# Fitting a minibinder to an EAL domain-containing protein

An isoleucine stands out on one helix of this target, a greasy side chain in a stretch rich in glutamates. The target is an EAL domain-containing protein from Pirellulaceae, possibly a single domain of it, and the binder is an 87-residue minibinder. Every structure and binding effect described here is inferred by computation, not measured.

Target sequence: MENTEFVPVRTCQSHEEATIIQNALQEEGINCALDNDHQGGLTGVLAIRLLVPADQLEKAKAFLDEHHAD

Starting binder: SSEEQARELLRRILELIQESKREPSEARGRRSLERLLFLLRGIPGPSDNAFFAFSIFIRLMGRIFGPDVARHHRRRLRALRREVRAQ

A model of the two together, with the target as the first chain:
């Protein structure tokens, strides 16, 4: 409770990708929120940040690195 | 366009994930994954994001239906990725 600051772990360029990763992190017991401020601007490039609790950041990074390295 | 095709593929993967959580079915999951892998092969220059999304879905299928299911499809995805990158 006391250490619940959410920090970014990854930036995605589509809502579909972000939701897929969020689901995977939640299956690992990692709390994950999406930053849905729609910062794509006039270029149409969407930037969605995946946020996790600071005390789960290393676990989240390890999970994502495992899948990205394949 | 290639980008539009890739975005539609990601949408279908997301729908498949959500459907599999609501109503798990190994046979439907396997058939759907094969169809989506076929579509991926047809997209000119598929993005690394598409391959990553498939990797995530395959992990989910392994957690639901067992590691042998995941191992089989993961090998196929890696082979396709190597084939595409060799072009």
């Amino acid at each position: 409770m006391e250490n619940t600051e959410f920090v970014p772990v990854r930036t995605c360029q589509s809502h579909e990708e972000a939701t897929i990763i969020q689901n995977a992190l939640q299956e690992e017991g990692i709390n994950c929120a999406l930053d849905n401020d729609h910062q794509g601007g006039l270029t149409g490039v969407l930037a969605i940040r995946l946020l996790v609790p600071a005390d789960q950041l290393e676990k989240a990074k390890a999970f994502l690195d495992e899948h990205h390295a394949d | 366009s290639s980008e539009e095709q890739a975005r539609e593929l990601l949408r279908r993967i997301l729908e498949l994930i959500q459907e599999s959580k609501r109503e798990p079915s190994e046979a439907r999951g396997r058939r759907s994954l094969e169809r989506l892998l076929f579509l991926l092969r047809g997209i000119p220059g598929p993005s690394d994001n598409a391959f990553f999304a498939f990797s995530i879905f395959i992990r989910l299928m392994g957690r639901i239906f067992g590691p042998d299911v995941a191992r089989h499809h993961r090998r196929r995805l890696r082979a396709l990725r190597r084939e595409v990158r060799a072009q």

Each round makes one mutation in the baseline, the best binder so far, and is judged against it.

## The binder's first and fourth helices

Problem: The starting design has no reliable placement on the target, so its contacts are unknown. What does R11H, in binder helix 1, do in round 1?

Solution: The mutation is expected to make little difference and is not kept. With histidine in place of arginine, the binder's position remains uncertain.

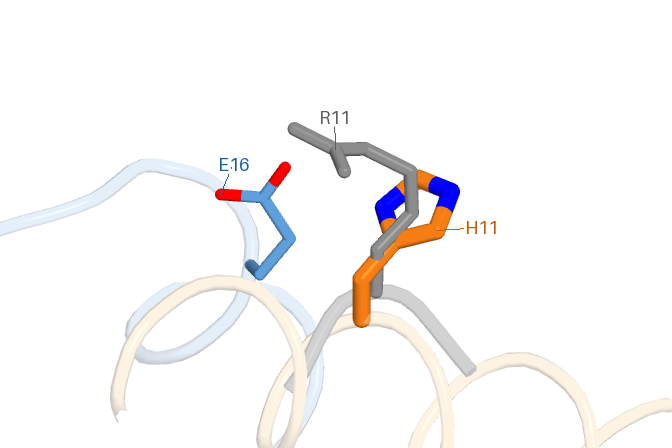
R11H is shown with target E16, with the old side chain in gray, the new one in orange and the target residue in blue. Here and below, any dashes link polar atoms that lie close in one sampled model; the description keeps to bonds found in a majority of the models.

Problem: Round 2 makes R78K in binder helix 4, where the arginine has no assigned partner. Does the type of positive side chain matter?

Solution: Predicted binding stays about level, and the baseline stands. Lysine preserves the charge, and the complex is still unresolved.

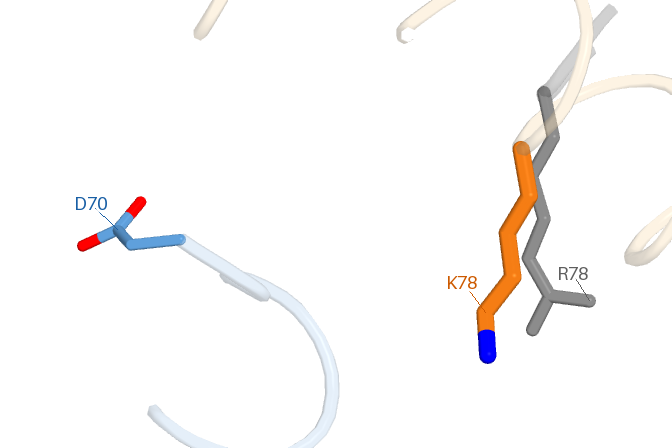
R78K is shown with target D70.

Problem: Binder R7, in helix 1, also lacks known contacts. How does R7V fare in round 3?

Solution: Valine is expected neither to help nor to hurt, so R7 stays. Trading a long, charged side chain for a short, branched one produces no dependable docking.

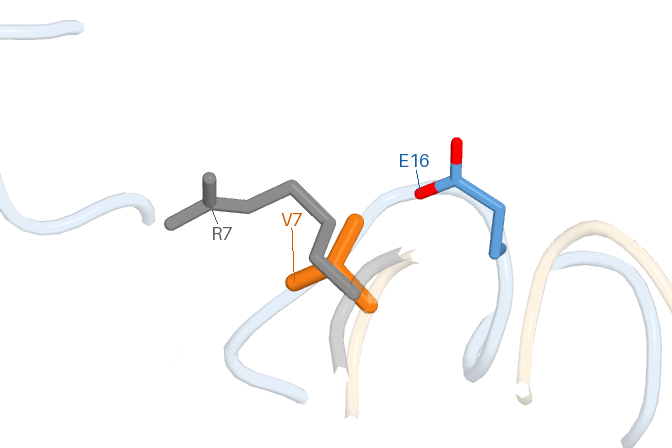
R7V is shown with target E16.

Problem: Round 4 returns to binder R78, whose partners remain unknown. What follows when R78N removes its charge?

Solution: The expected effect is neutral, and the baseline is unchanged. Like lysine, asparagine leaves the binder without a settled position.

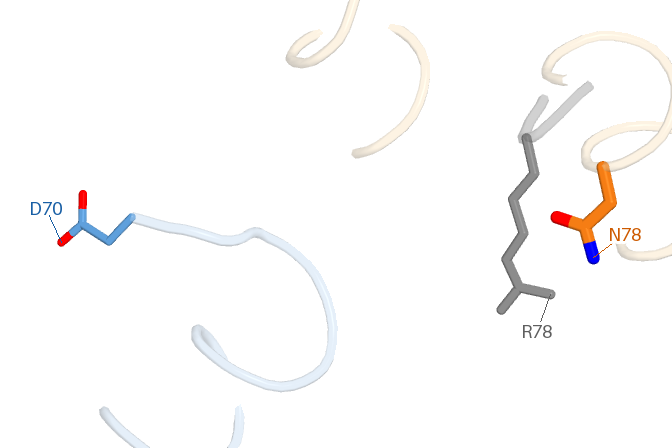
R78N is shown with target D70.

Problem: In round 5, L14A trims a leucine of binder helix 1 that has no established contacts. Does its bulk matter?

Solution: Little change is expected, and L14 is retained. The placement is uncertain before and after, so this says little about the leucine's role in a formed interface.

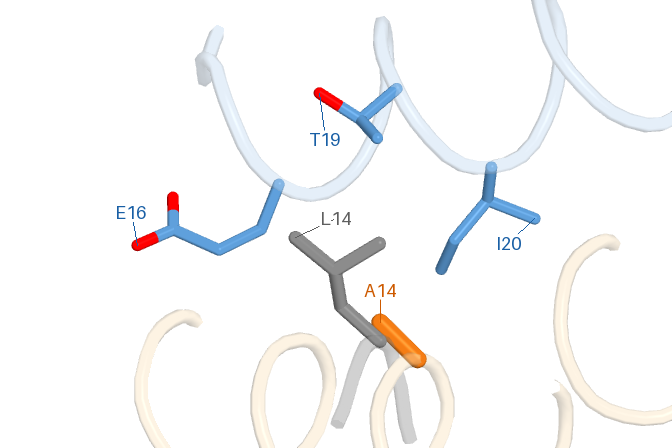
L14A is shown with target E16, T19 and I20.

Problem: Round 6 trims another leucine without established contacts, one turn earlier in the binder. What does L10A do?

Solution: This mutation is expected to hurt and is dropped. There are no trustworthy contacts to explain why, though the leucine may support the binder's fold or supply useful nonpolar surface.

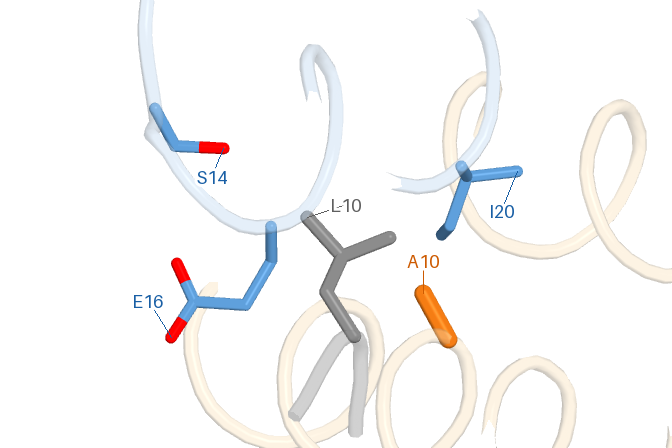
L10A is shown with target S14, E16 and I20.

Problem: No partner can be assigned to binder R74, in helix 4. How does R74K compare in round 7?

Solution: It comes out about even in the predictions and is set aside. The charge is conserved, and no clear binding mode emerges.

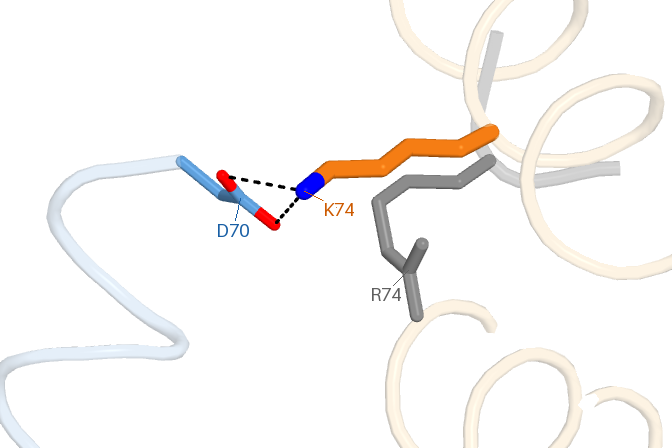
R74K is shown with target D70.

Problem: Round 8 makes L14S at a binder position whose contacts are still undefined. What does a small, polar side chain do here?

Solution: Like alanine, serine is expected to have little effect. The binder still has no reliable placement, and the starting design remains the baseline.

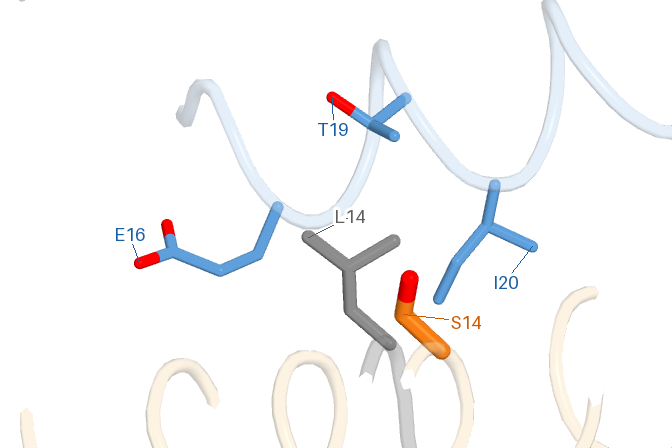
L14S is shown with target E16, T19 and I20.

## Binder helix 3 and the target's helical face

Problem: In round 9, A53M lengthens a side chain in binder helix 3, where the alanine has no known contacts. What is the effect?

Solution: The mutation is expected to help greatly, and it enters the baseline. The binder now docks convincingly, with M53 against target E17, I20 and I21. The flexible, nonpolar methionine probably fills space beside the isoleucines that alanine cannot reach.

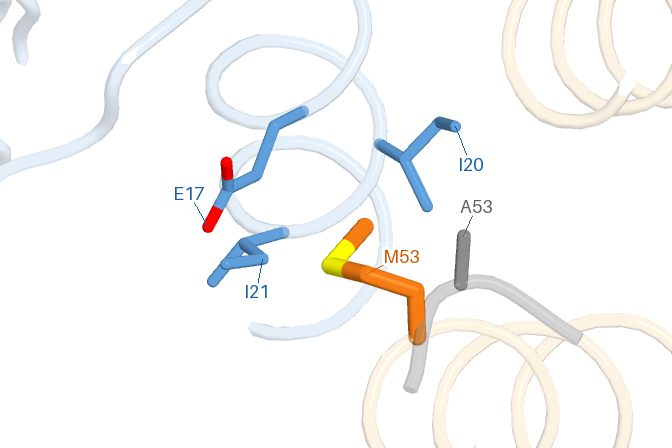
A53M is shown with target E17, I20 and I21.

Problem: Binder I56, one turn along helix 3, rests against target F63 and H67. What happens with I56H in round 10?

Solution: Histidine is expected to hurt badly, so I56 stays. The modelled complex loses its defined arrangement. A likely reason is that a polar ring fits poorly where a branched hydrocarbon is buried against the target.

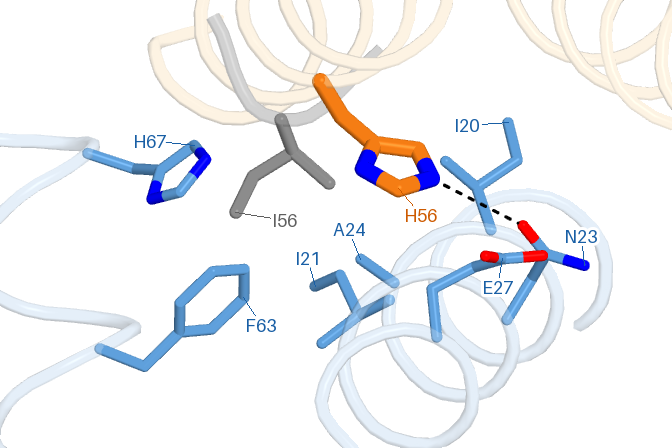
I56H is shown with target residues including I20, A24, F63 and H67.

Problem: Binder S55, also in helix 3, touches target H67 and forms a hydrogen bond with it. How does S55Q, a longer polar option, fare in round 11?

Solution: The change is expected to hurt and is discarded. Glutamine still touches target H67, but the hydrogen bond disappears. Serine's short reach probably places its hydroxyl at a distance that the longer amide cannot match.

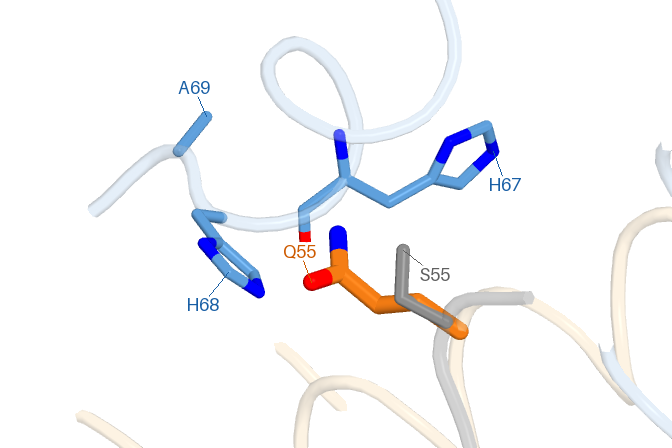
S55Q is shown with target H67, H68 and A69.

Problem: From helix 1, binder I13 leans on target I20. What does the aromatic ring of I13F do in round 12?

Solution: No real gain or loss is expected, and I13 remains. Phenylalanine meets the same target isoleucine, which suggests that either nonpolar shape serves and that extra bulk adds little.

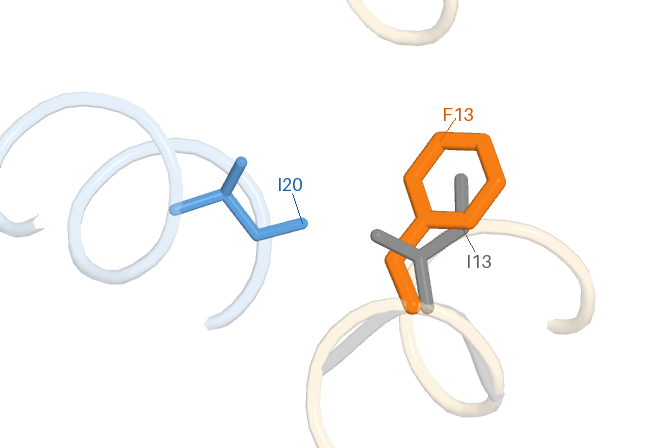
I13F is shown with target I20.

## The target's acidic rim and tail

Problem: Binder R59, in helix 3, forms salt bridges with target E28 and E66 and lies against F63 and H67. What comes of R59Y in round 13?

Solution: Tyrosine is expected to help, and it joins M53 in the baseline. The salt bridges go, but Y59 contacts target A24, E27, E28, F63 and H67 and forms a hydrogen bond with E28. Elsewhere, binder N49 gains a hydrogen bond to target E17, and binder I56 reaches target I20 and A24. The broad ring seems to seat the helix more snugly, outweighing charge pairs that may be weakened by water.

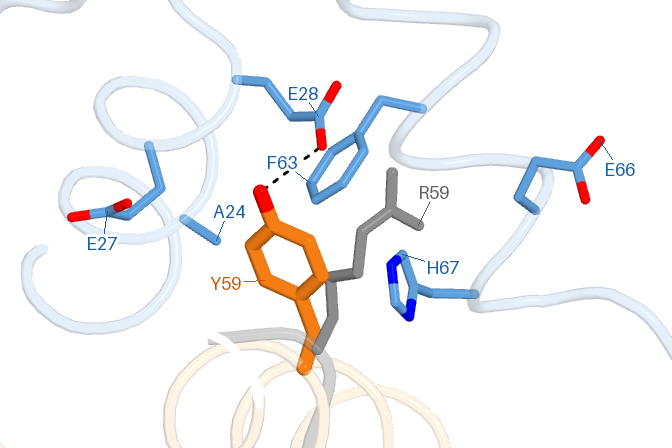
R59Y is shown with target A24, E27, E28, F63, E66 and H67.

Problem: In helix 4, binder R81 touches the target's terminal D70 and makes a salt bridge with it. What does R81L do in round 14?

Solution: Binding is expected to hold roughly steady, and the baseline keeps R81. Leucine gives up the salt bridge and touches target A69 instead. A charge pair at an exposed chain end may be worth little, or the new contact may offset its loss.

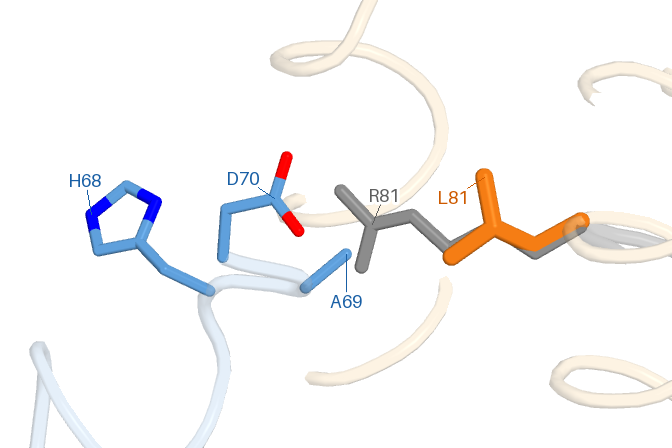
R81L is shown with target H68, A69 and D70.

Problem: Binder R63, in helix 3, lies against target E27 and pairs with its charge. How does R63K compare in round 15?

Solution: The swap is expected to be neutral and is not carried forward. Lysine stays against target E27 without the salt bridge, while binder R81 gains a hydrogen bond to the backbone of target H68. The bridge appears dispensable, although that new bond could be compensating.

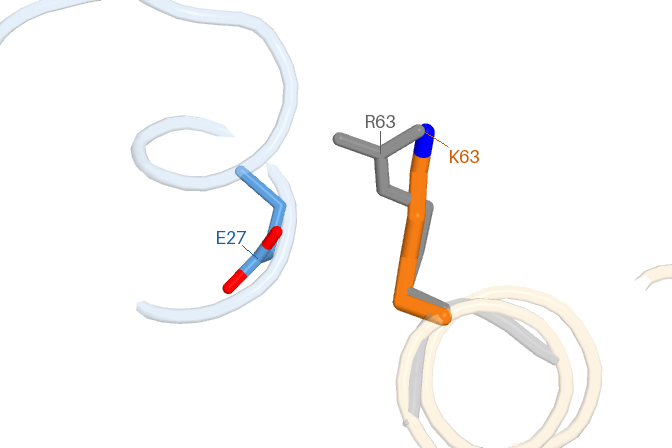
R63K is shown with target E27.

Problem: Binder Y59 sits among target A24, E27, E28, F63 and H67, with a hydrogen bond to E28. What happens when Y59F removes its hydroxyl in round 16?

Solution: Phenylalanine is expected to do about as well, so Y59 stays. The ring keeps the same neighbours without the hydrogen bond, and binder R81 loses its salt bridge to target D70. This points to ring packing as the likely source of tyrosine's advantage over arginine.

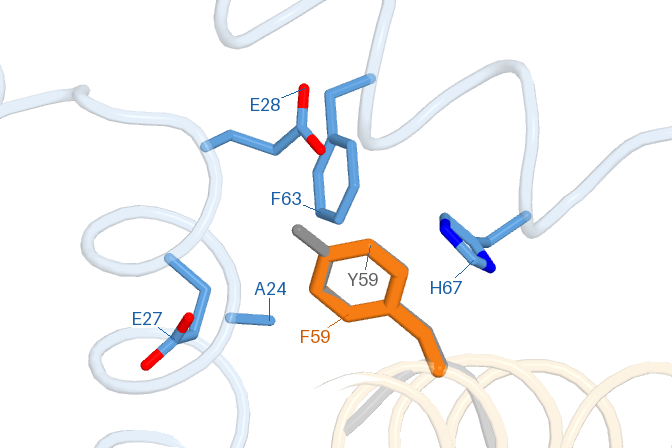
Y59F is shown with target A24, E27, E28, F63 and H67.

## Binder helix 1 beside target I20

Problem: In the present baseline, binder L14 contacts target E16, T19 and I20. What does the shorter side chain of L14V do in round 17?

Solution: Neither help nor harm is expected, and L14 is kept. Valine contacts target E16 and I20 but misses T19. Binder R7 now touches target S14, while target D70 gains a hydrogen bond from binder S55 and a salt bridge from binder R74. In exchange, binder N49 loses its hydrogen bond to target E17, binder I56 leaves target A24, and binder R81 loses its bridge to target D70. These shifts may roughly cancel.

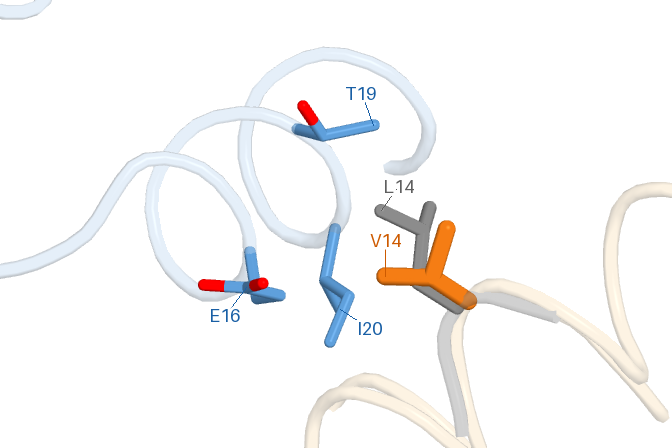
L14V is shown with target E16, T19 and I20.

Problem: Round 18 starts from the same binder leucine, against target E16, T19 and I20. How does the polar ring of L14H fare?

Solution: Predicted binding hardly moves, and the baseline stands. Histidine also contacts target E16 and I20 without T19, and the salt bridge from binder R81 to target D70 is lost. Position 14 probably lies at an edge open enough to accept varied chemistry.

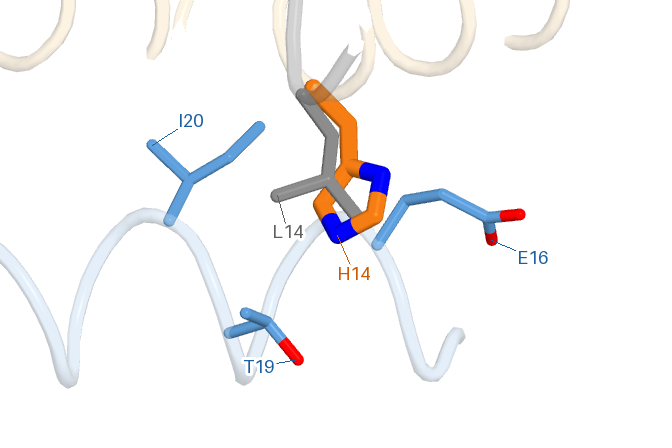
L14H is shown with target E16, T19 and I20.

## The whole interface

The best design carries A53M and R59Y. It is predicted to bind far better than the start, with a confidently modelled interface.

Final binder: SSEEQARELLRRILELIQESKREPSEARGRRSLERLLFLLRGIPGPSDNAFFMFSIFIYLMGRIFGPDVARHHRRRLRALRREVRAQ

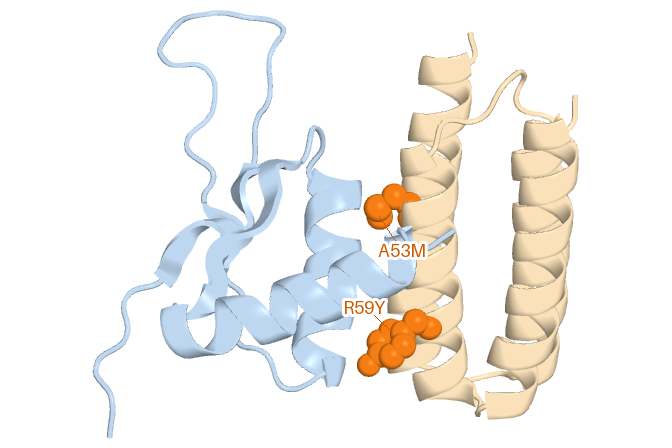
The final complex is shown with the target in pale blue, the binder in pale orange and the side chains from A53M and R59Y as orange spheres.

The predictions favor a nonpolar core on binder helix 3, despite the target's many acidic residues. Position 53 calls for a long hydrophobic side chain such as methionine against target I20 and I21. Position 56 suits isoleucine, lying between target I20, A24, F63 and H67. Position 59 prefers an aromatic ring to arginine, with tyrosine and phenylalanine about equal. Beside them, a small serine at 55 supplies a hydrogen bond to target H67. Binder N49, F52 and L60 also contact the target in the model, but no round tests them.

Binder helix 1 covers target I20 through L10, I13, L14 and the untested I17. Leucine is favored over alanine at 10, though that comparison comes from designs without a reliable placement. Position 13 accepts isoleucine or phenylalanine, and 14 is permissive. The salt bridges from binder R63 and R81 each appear optional.

The changes to avoid, according to the predictions, are shrinking binder position 10 or 53 to alanine, lengthening S55 to glutamine, returning to arginine at 59, and putting a polar ring such as histidine into the core at 56.